Side-chain requirements of a minibinder against a SnoaL-like protein

The target was a SnoaL-like protein. Its site combined a helical surface with neighbouring loops and part of a strand, and the binder was a helical miniprotein of 90 residues. All structures and binding outcomes were computed, and none was measured.

Target sequence: MNAALRFKAAVEAGDIVGATEFFADDITFHSPVKFRPFEGIDTVRALFGVLQRTFEDFRYVGQYDGPDGHVLHFRTVVDGKQVEGIDLIELDADGRIGTFTVMIRPHSALTTVGEAVWAGLVADGVVS

Starting binder sequence: SVPESEIDTTTPEGIAQWVQHRSQRFLGFLQGLAFMPTLAQEEAGKALARVEADPSATKAEAEAILDAAKDKVMVEVAAQQDEEQRRARQ

Here is the predicted structure of the unmutated complex.
């Protein structure tokens, strides 16, 4: 079972932070909001701690696999707003998750997720 | 500061407090995008004043007023990002 499927299974078991064990140490995480990514396992794991407490009723509703990556389709609730998005997952040469890109719709949901996640990162001292 | 969960949105005063709390969250988010806060402070202030002027407004109506203000600001955030990308290509 590849790292993308193991990641999905861990998230579905309710362990979003624990799912980061399948990430490369030099993981690049592309937020749906800002162009500049988060770099490195320590920062990305801290980010996933914020995501775990921010996303309500998180569930994967689809999976699409190709030769160059994996797409996991999700739905969740943040601050009472319905959020729909995808996780685009690319494995590195060692079979670990090397790049993780999140895309979200609609526009108001994206803004709400950005607000909630940034507030959490500030609260945890991850950003200033 | 008061956690959002402790704000009593069954009163007009509590609804205004909730709008102010969410405006501060939005401004923090924009600071994380390195977007100048002036327009956002102005638009959030207008939304708060509108909510304060109507004690019959529900939380849902106040949220819609604030969301409209945020949408206006986000149009300008997108325009700033487009200009930055154009400059990087030159």
């Amino acid at each position: 079972m590849n790292a993308a499927l193991r990641f999905k299974a861990a998230v579905e078991a309710g362990d979003i932070v624990g799912a980061t064990e399948f990430f490369a140490d030099d993981i690049t995480f592309h937020s749906p909001v800002k162009f500049r990514p988060f770099e490195g396992i320590d920062t990305v794991r801290a980010l996933f701690g914020v995501l775990q407490r921010t996303f309500e009723d998180f569930r994967y509703v689809g999976q699409y696999d190709g030769p160059d990556g994996h797409v996991l389709h999700f739905r969740t609730v943040v601050d009472g707003k319905q959020v729909e998005g995808i996780d685009l997952i690319e494995l590195d040469a060692d079979g670990r998750i090397g790049t993780f890109t999140v895309m979200i719709r609609p526009h108001s949901a994206l803004t709400t997720v950005g607000e909630a996640v940034w507030a959490g990162l500030v609260a945890d001292g991850v950003v200033s | 500061s008061v956690p959002e969960s402790e704000i009593d949105t069954t009163t007009p005063e509590g609804i205004a407090q909730w709008v102010q709390h969410r405006s501060q969250r939005f401004l923090g988010f924009l600071q994380g995008l390195a977007f100048m806060p002036t327009l956002a402070q102005e638009e959030a202030g207008k939304a708060l004043a509108r909510v304060e002027a109507d004690p019959s407004a529900t939380k849902a109506e106040a949220e819609a007023i604030l969301d409209a203000a945020k949408d206006k600001v986000m149009v300008e955030v997108a325009a700033q990002q487009d200009e930055e990308q154009r400059r990087a290509r030159q």

In the starting model, binder helix 1 lay against the target helix bearing T111, E115 and W118, and reached target loop residues V33, K34 and D79. Binder helix 3 met target K81, H107 and E115. Each design was made by editing the current lead, the best binder up to that point, and was compared with it.

(1) In our computational screen, F26->E was predicted to weaken binding greatly. F26, in binder helix 1, had packed against target T111 and E115, whereas the variant could not be placed reliably on the target. Glutamate probably both removed a broad packing surface and brought a negative charge beside target E115. F26 was retained.

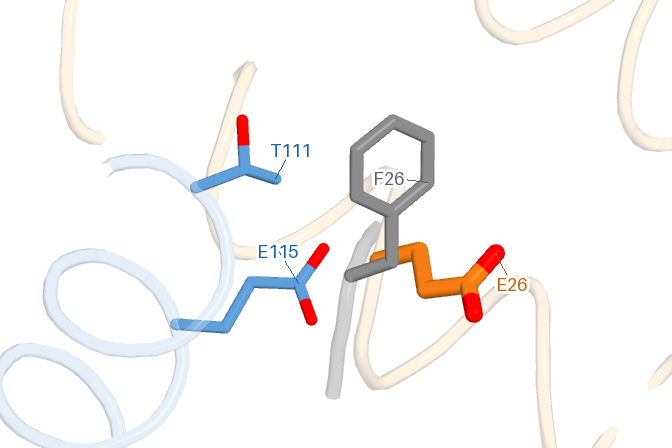
F26->E beside target T111 and E115, with the old side chain in gray, the new one in orange and target residues in blue. These views use one predicted model apiece and draw its polar contacts as dashes; some don't hold up in repeat predictions, and the text doesn't count them.

(2) The paired edits G28->V and A34->N boosted predicted affinity. In binder helix 1, G28 had made a backbone hydrogen bond to target W118, while valine only grazed target W118 and V122. Binder loop position 34 had no persistent contact before or after. Replacing a flexible glycine may have steadied the helix, but neither edit was tested alone. This design became the current lead.

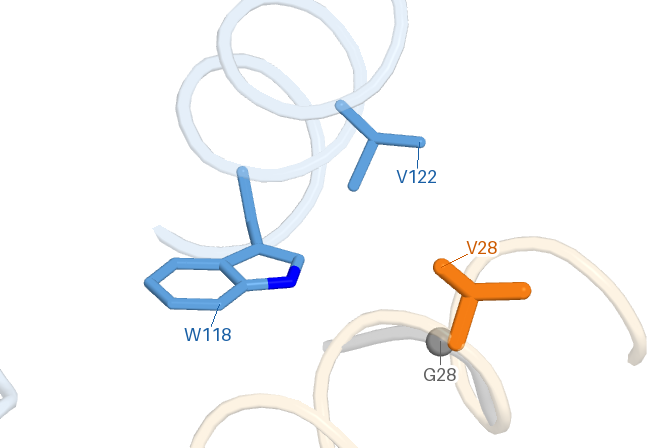
G28->V with target W118 and V122.

(3) In the Q81->D variant, modelled recognition of the target was much poorer. Q81, in binder helix 3, had hydrogen-bonded to the backbone of target F35, a residue that aspartate scarcely reached. Binder M74 also lost its packing against target T111. Aspartate is shorter than glutamine and lacks its hydrogen-bond donor, which plausibly explained the loss. The edit was dropped.

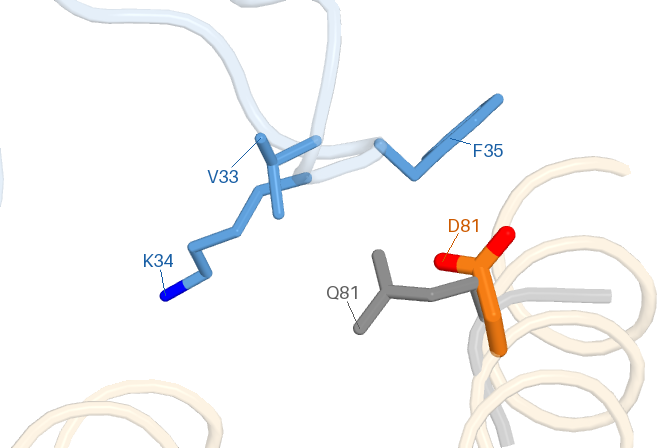
Q81->D with target V33, K34 and F35.

(4) The Q41->I edit was predicted to leave the binder better able to bind the target. Position 41, in binder helix 2, made no lasting target contact as either residue, although binder Q81 gained packing against target K34. Any benefit was presumably indirect, perhaps arising from how the binder's helices settled together. The edit was carried forward.

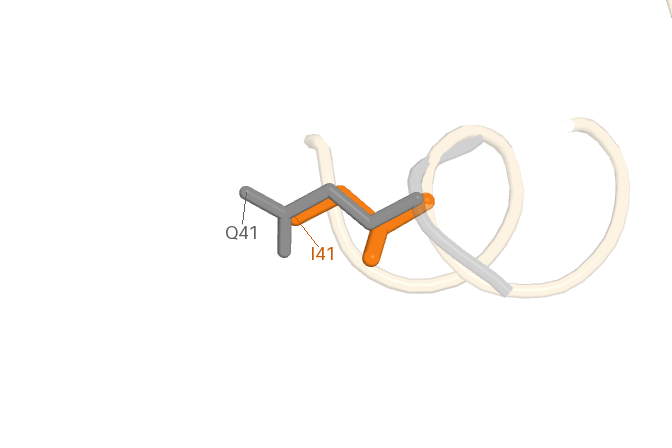
Q41->I, with no target residue near enough to be drawn.

(5) The screen predicted that D71->A would strengthen binding. D71, in binder helix 3, had hydrogen-bonded to target H107, and alanine made no steady contact in its place. The contacts therefore did not explain the gain, though alanine's strong preference for helices may have outweighed the lost bond. This design became the current lead.

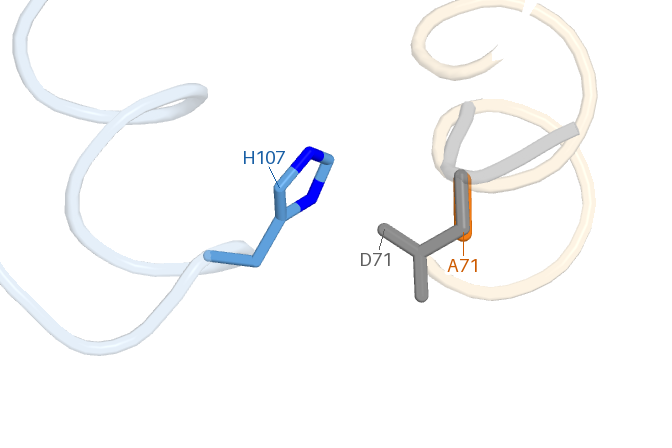
D71->A with target H107.

(6) Together, M74->H and Q85->E severely compromised predicted affinity. In binder helix 3, M74 had rested against target H107 and T111, and Q85 against target F35. The variant had no dependable bound arrangement. Histidine may have fitted less well than flexible, nonpolar methionine, or a charge may have been unwelcome beside the target's phenyl ring. The effects could not be separated, and neither edit was kept.

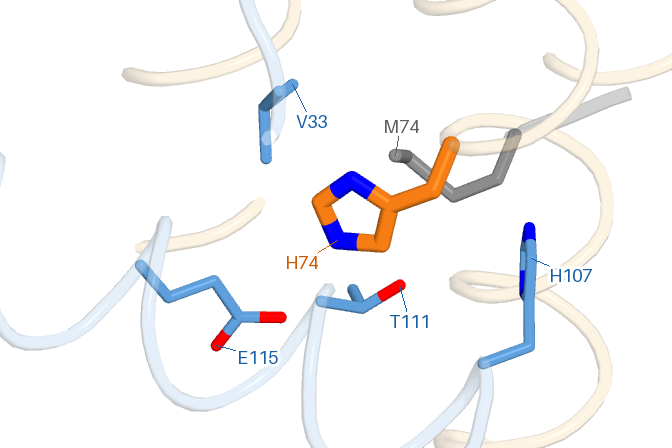
M74->H, overlaid on the current lead's pose, with target V33, H107, T111 and E115.

(7) In the D67->E variant, computed recognition was far poorer. Both acids formed a salt bridge from binder helix 3 to target K81, so the contacts offered no explanation. The extra methylene may have made the pairing more strained. D67 was retained.

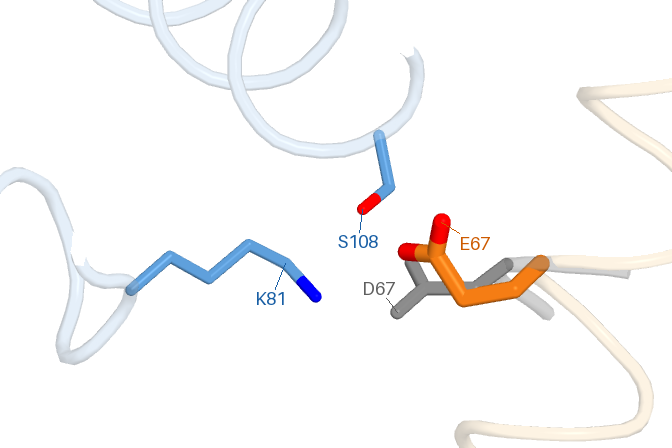
D67->E with target K81 and S108.

(8) The variant carrying R25->L and V28->K was expected to be better able to bind. In binder helix 1, R25 had formed salt bridges with target D79 and E115 and packed against E115 and A119, whereas leucine merely brushed E115. Binder K28 replaced valine's glancing contacts with a backbone hydrogen bond to target W118. Elsewhere, binder R22 gained a salt bridge to target E115, and binder E4 approached the like-charged target D79. Binder F29 and M74 lost packing against target W118 and T111, respectively. R22 may have taken over part of the departed arginine's role, but neither edit could be credited alone. Both entered the current lead.

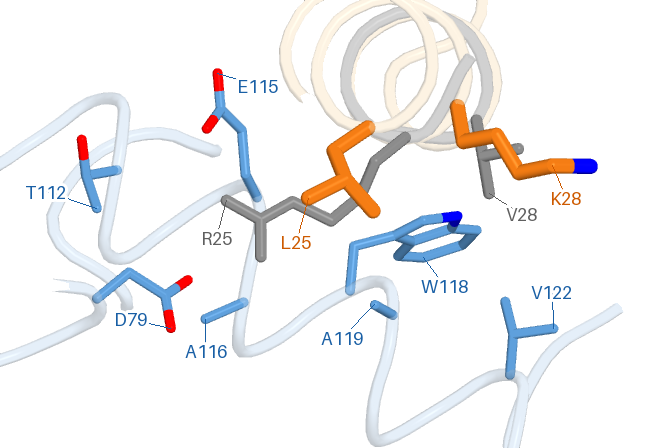
R25->L and V28->K with target residues including D79, E115, W118, A119 and V122.

(9) In the screen, L33->I was predicted to weaken binding. Leucine in binder helix 1 had packed against target V33 and K34, but isoleucine kept only K34, and the backbone hydrogen bond from binder K28 to target W118 disappeared. Branching closer to the backbone probably altered the fit despite the similar size and hydrophobicity. The edit was discarded.

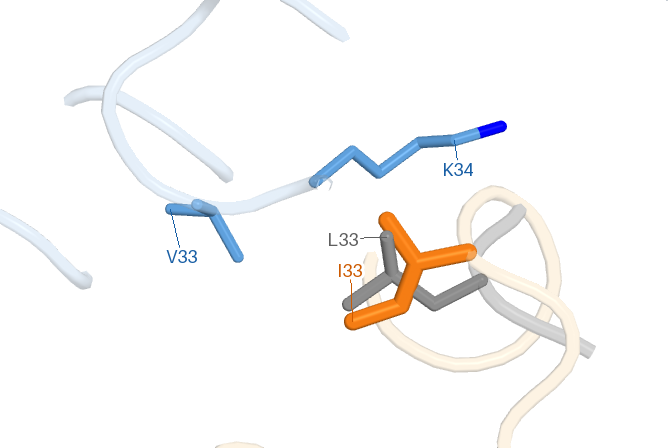
L33->I with target V33 and K34.

(10) The combination of L25->Y and K70->H sharply reduced modelled affinity. Binder L25 had lightly touched target E115, while K70 in binder helix 3 had formed a salt bridge with it. No convincing complex emerged for the variant. Histidine, shorter and mostly neutral, would be unlikely to preserve that bridge, although crowding by tyrosine could also have contributed. The current lead was unchanged.

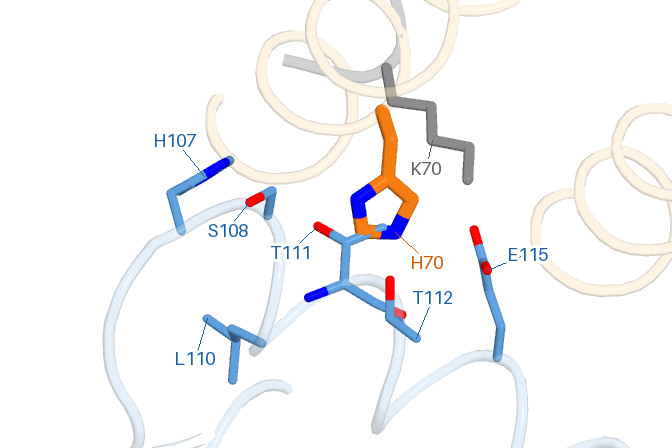
K70->H, overlaid on the current lead's pose, with target residues including H107, T111, T112 and E115.

(11) With R22->E and L33->V, predicted recognition was much poorer. In binder helix 1, R22 had paired with target D79 and E115, and L33 had packed against target V33 and K34. The variant's placement was uncertain. Charge reversal probably introduced repulsion, while the smaller valine may have loosened the loop contact. Neither edit was adopted.

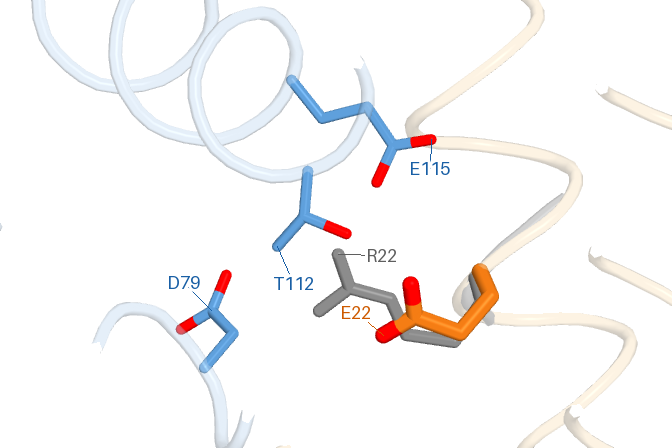
R22->E, overlaid on the current lead's pose, with target D79, T112 and E115.

(12) The E84->D edit was predicted to leave the binder far less able to bind. E84, in binder helix 3, had lain against target F35 and formed a salt bridge with target R36. With aspartate, no binding position was well supported. Since the charge was preserved, glutamate's extra length appeared to matter for these contacts. E84 stayed.

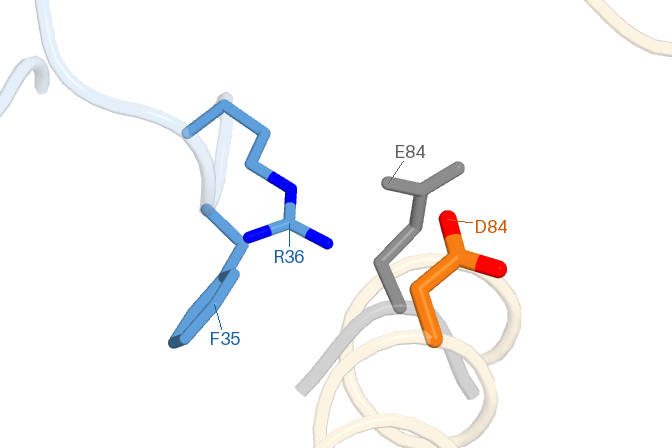
E84->D, overlaid on the current lead's pose, with target F35 and R36.

(13) Our screen predicted that E63->Q would weaken binding. Glutamine in binder helix 3 still packed against target K81 but lost glutamate's salt bridge to it. Because the two side chains are similar in size, the result pointed to a contribution from charge. The edit was not kept.

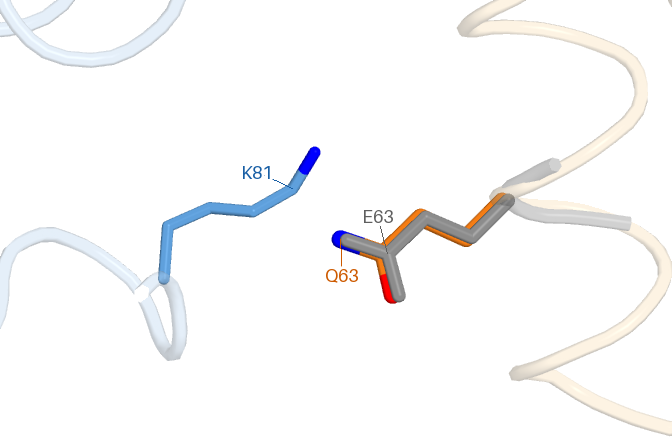
E63->Q with target K81.

(14) The E63->D edit greatly compromised computed affinity. Binder E63 had supplied both packing and a salt bridge to target K81, and the shorter acid yielded no reliable complex. Alongside the milder loss with glutamine, this suggested that reach mattered here as well as charge. E63 was again retained.

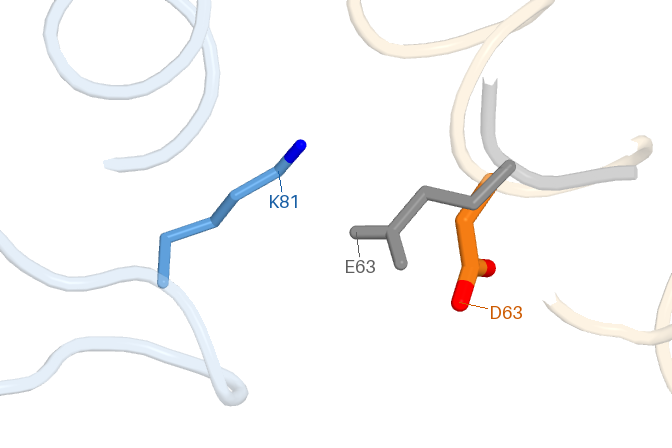
E63->D, overlaid on the current lead's pose, with target K81.

(15) In the variant combining R22->D and F29->N, modelled recognition was far poorer. In binder helix 1, R22 had bridged target D79 and E115, and F29 had covered target V33, G114 and E115. The variant could not be positioned with confidence. An acid facing two acids and a small polar group replacing an aromatic ring were both plausible causes. Both edits were dropped.

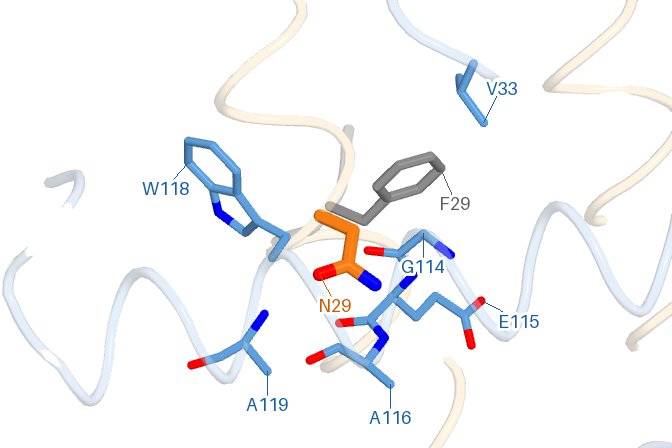
F29->N, overlaid on the current lead's pose, with target residues including V33, G114, E115 and W118.

(16) The E63->Y and D67->S edits were expected to leave the binder much less able to bind. Both original acids in binder helix 3 had formed salt bridges with target K81, and the variant lacked a trustworthy bound model. Removing both charges probably left that lysine without a suitable partner, though tyrosine's bulk may also have interfered. The current lead stood.

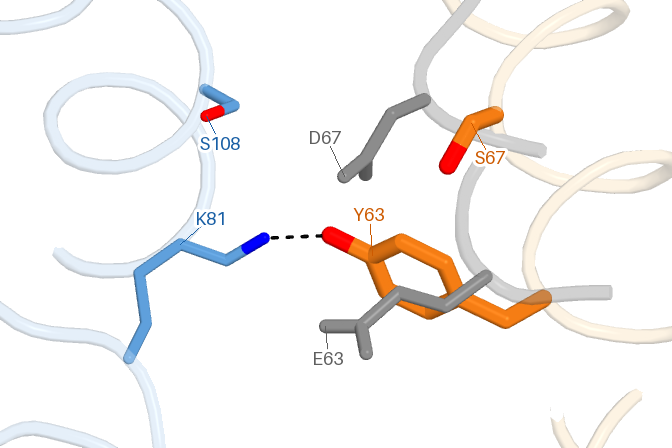
E63->Y and D67->S with target K81 and S108.

The best design overall was design 8, which differed from the start by R25->L, G28->K (by way of valine), A34->N, Q41->I and D71->A. Its predicted binding was far better than that of the starting binder, and its interface was modelled with confidence.

Final binder sequence: SVPESEIDTTTPEGIAQWVQHRSQLFLKFLQGLNFMPTLAIEEAGKALARVEADPSATKAEAEAILDAAKAKVMVEVAAQQDEEQRRARQ

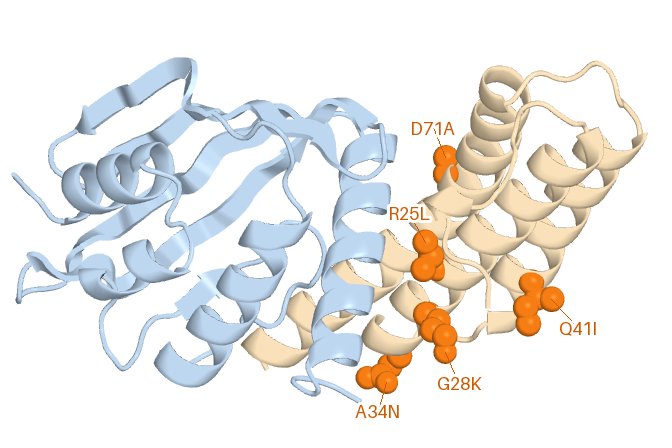
The final complex, with the target in pale blue, the binder in pale orange and side chains differing from the start as orange spheres.

In binder helix 1, the predictions favored phenylalanine at 26 against target T111 and E115, and leucine at 33 against target V33 and K34. In binder helix 3, they favored glutamate at 63 and aspartate at 67 around target K81, glutamine at 81 for the backbone of target F35, and glutamate at 84 for target F35 and R36. Support for the binder's positive R22 and K70 near target E115, aromatic F29, nonpolar M74 and neutral Q85 came only from contacts and paired edits, as did that for L25, K28 and N34. Binder I41 and A71 were favored without steady target contact.

The predictions argued against placing acids opposite target D79 and E115, removing the charges that met target K81, or making the nonpolar contacts polar. They also disfavored seemingly conservative swaps at binder positions 33, 63, 67 and 84, where side-chain length and branching appeared to matter even when the chemistry was preserved.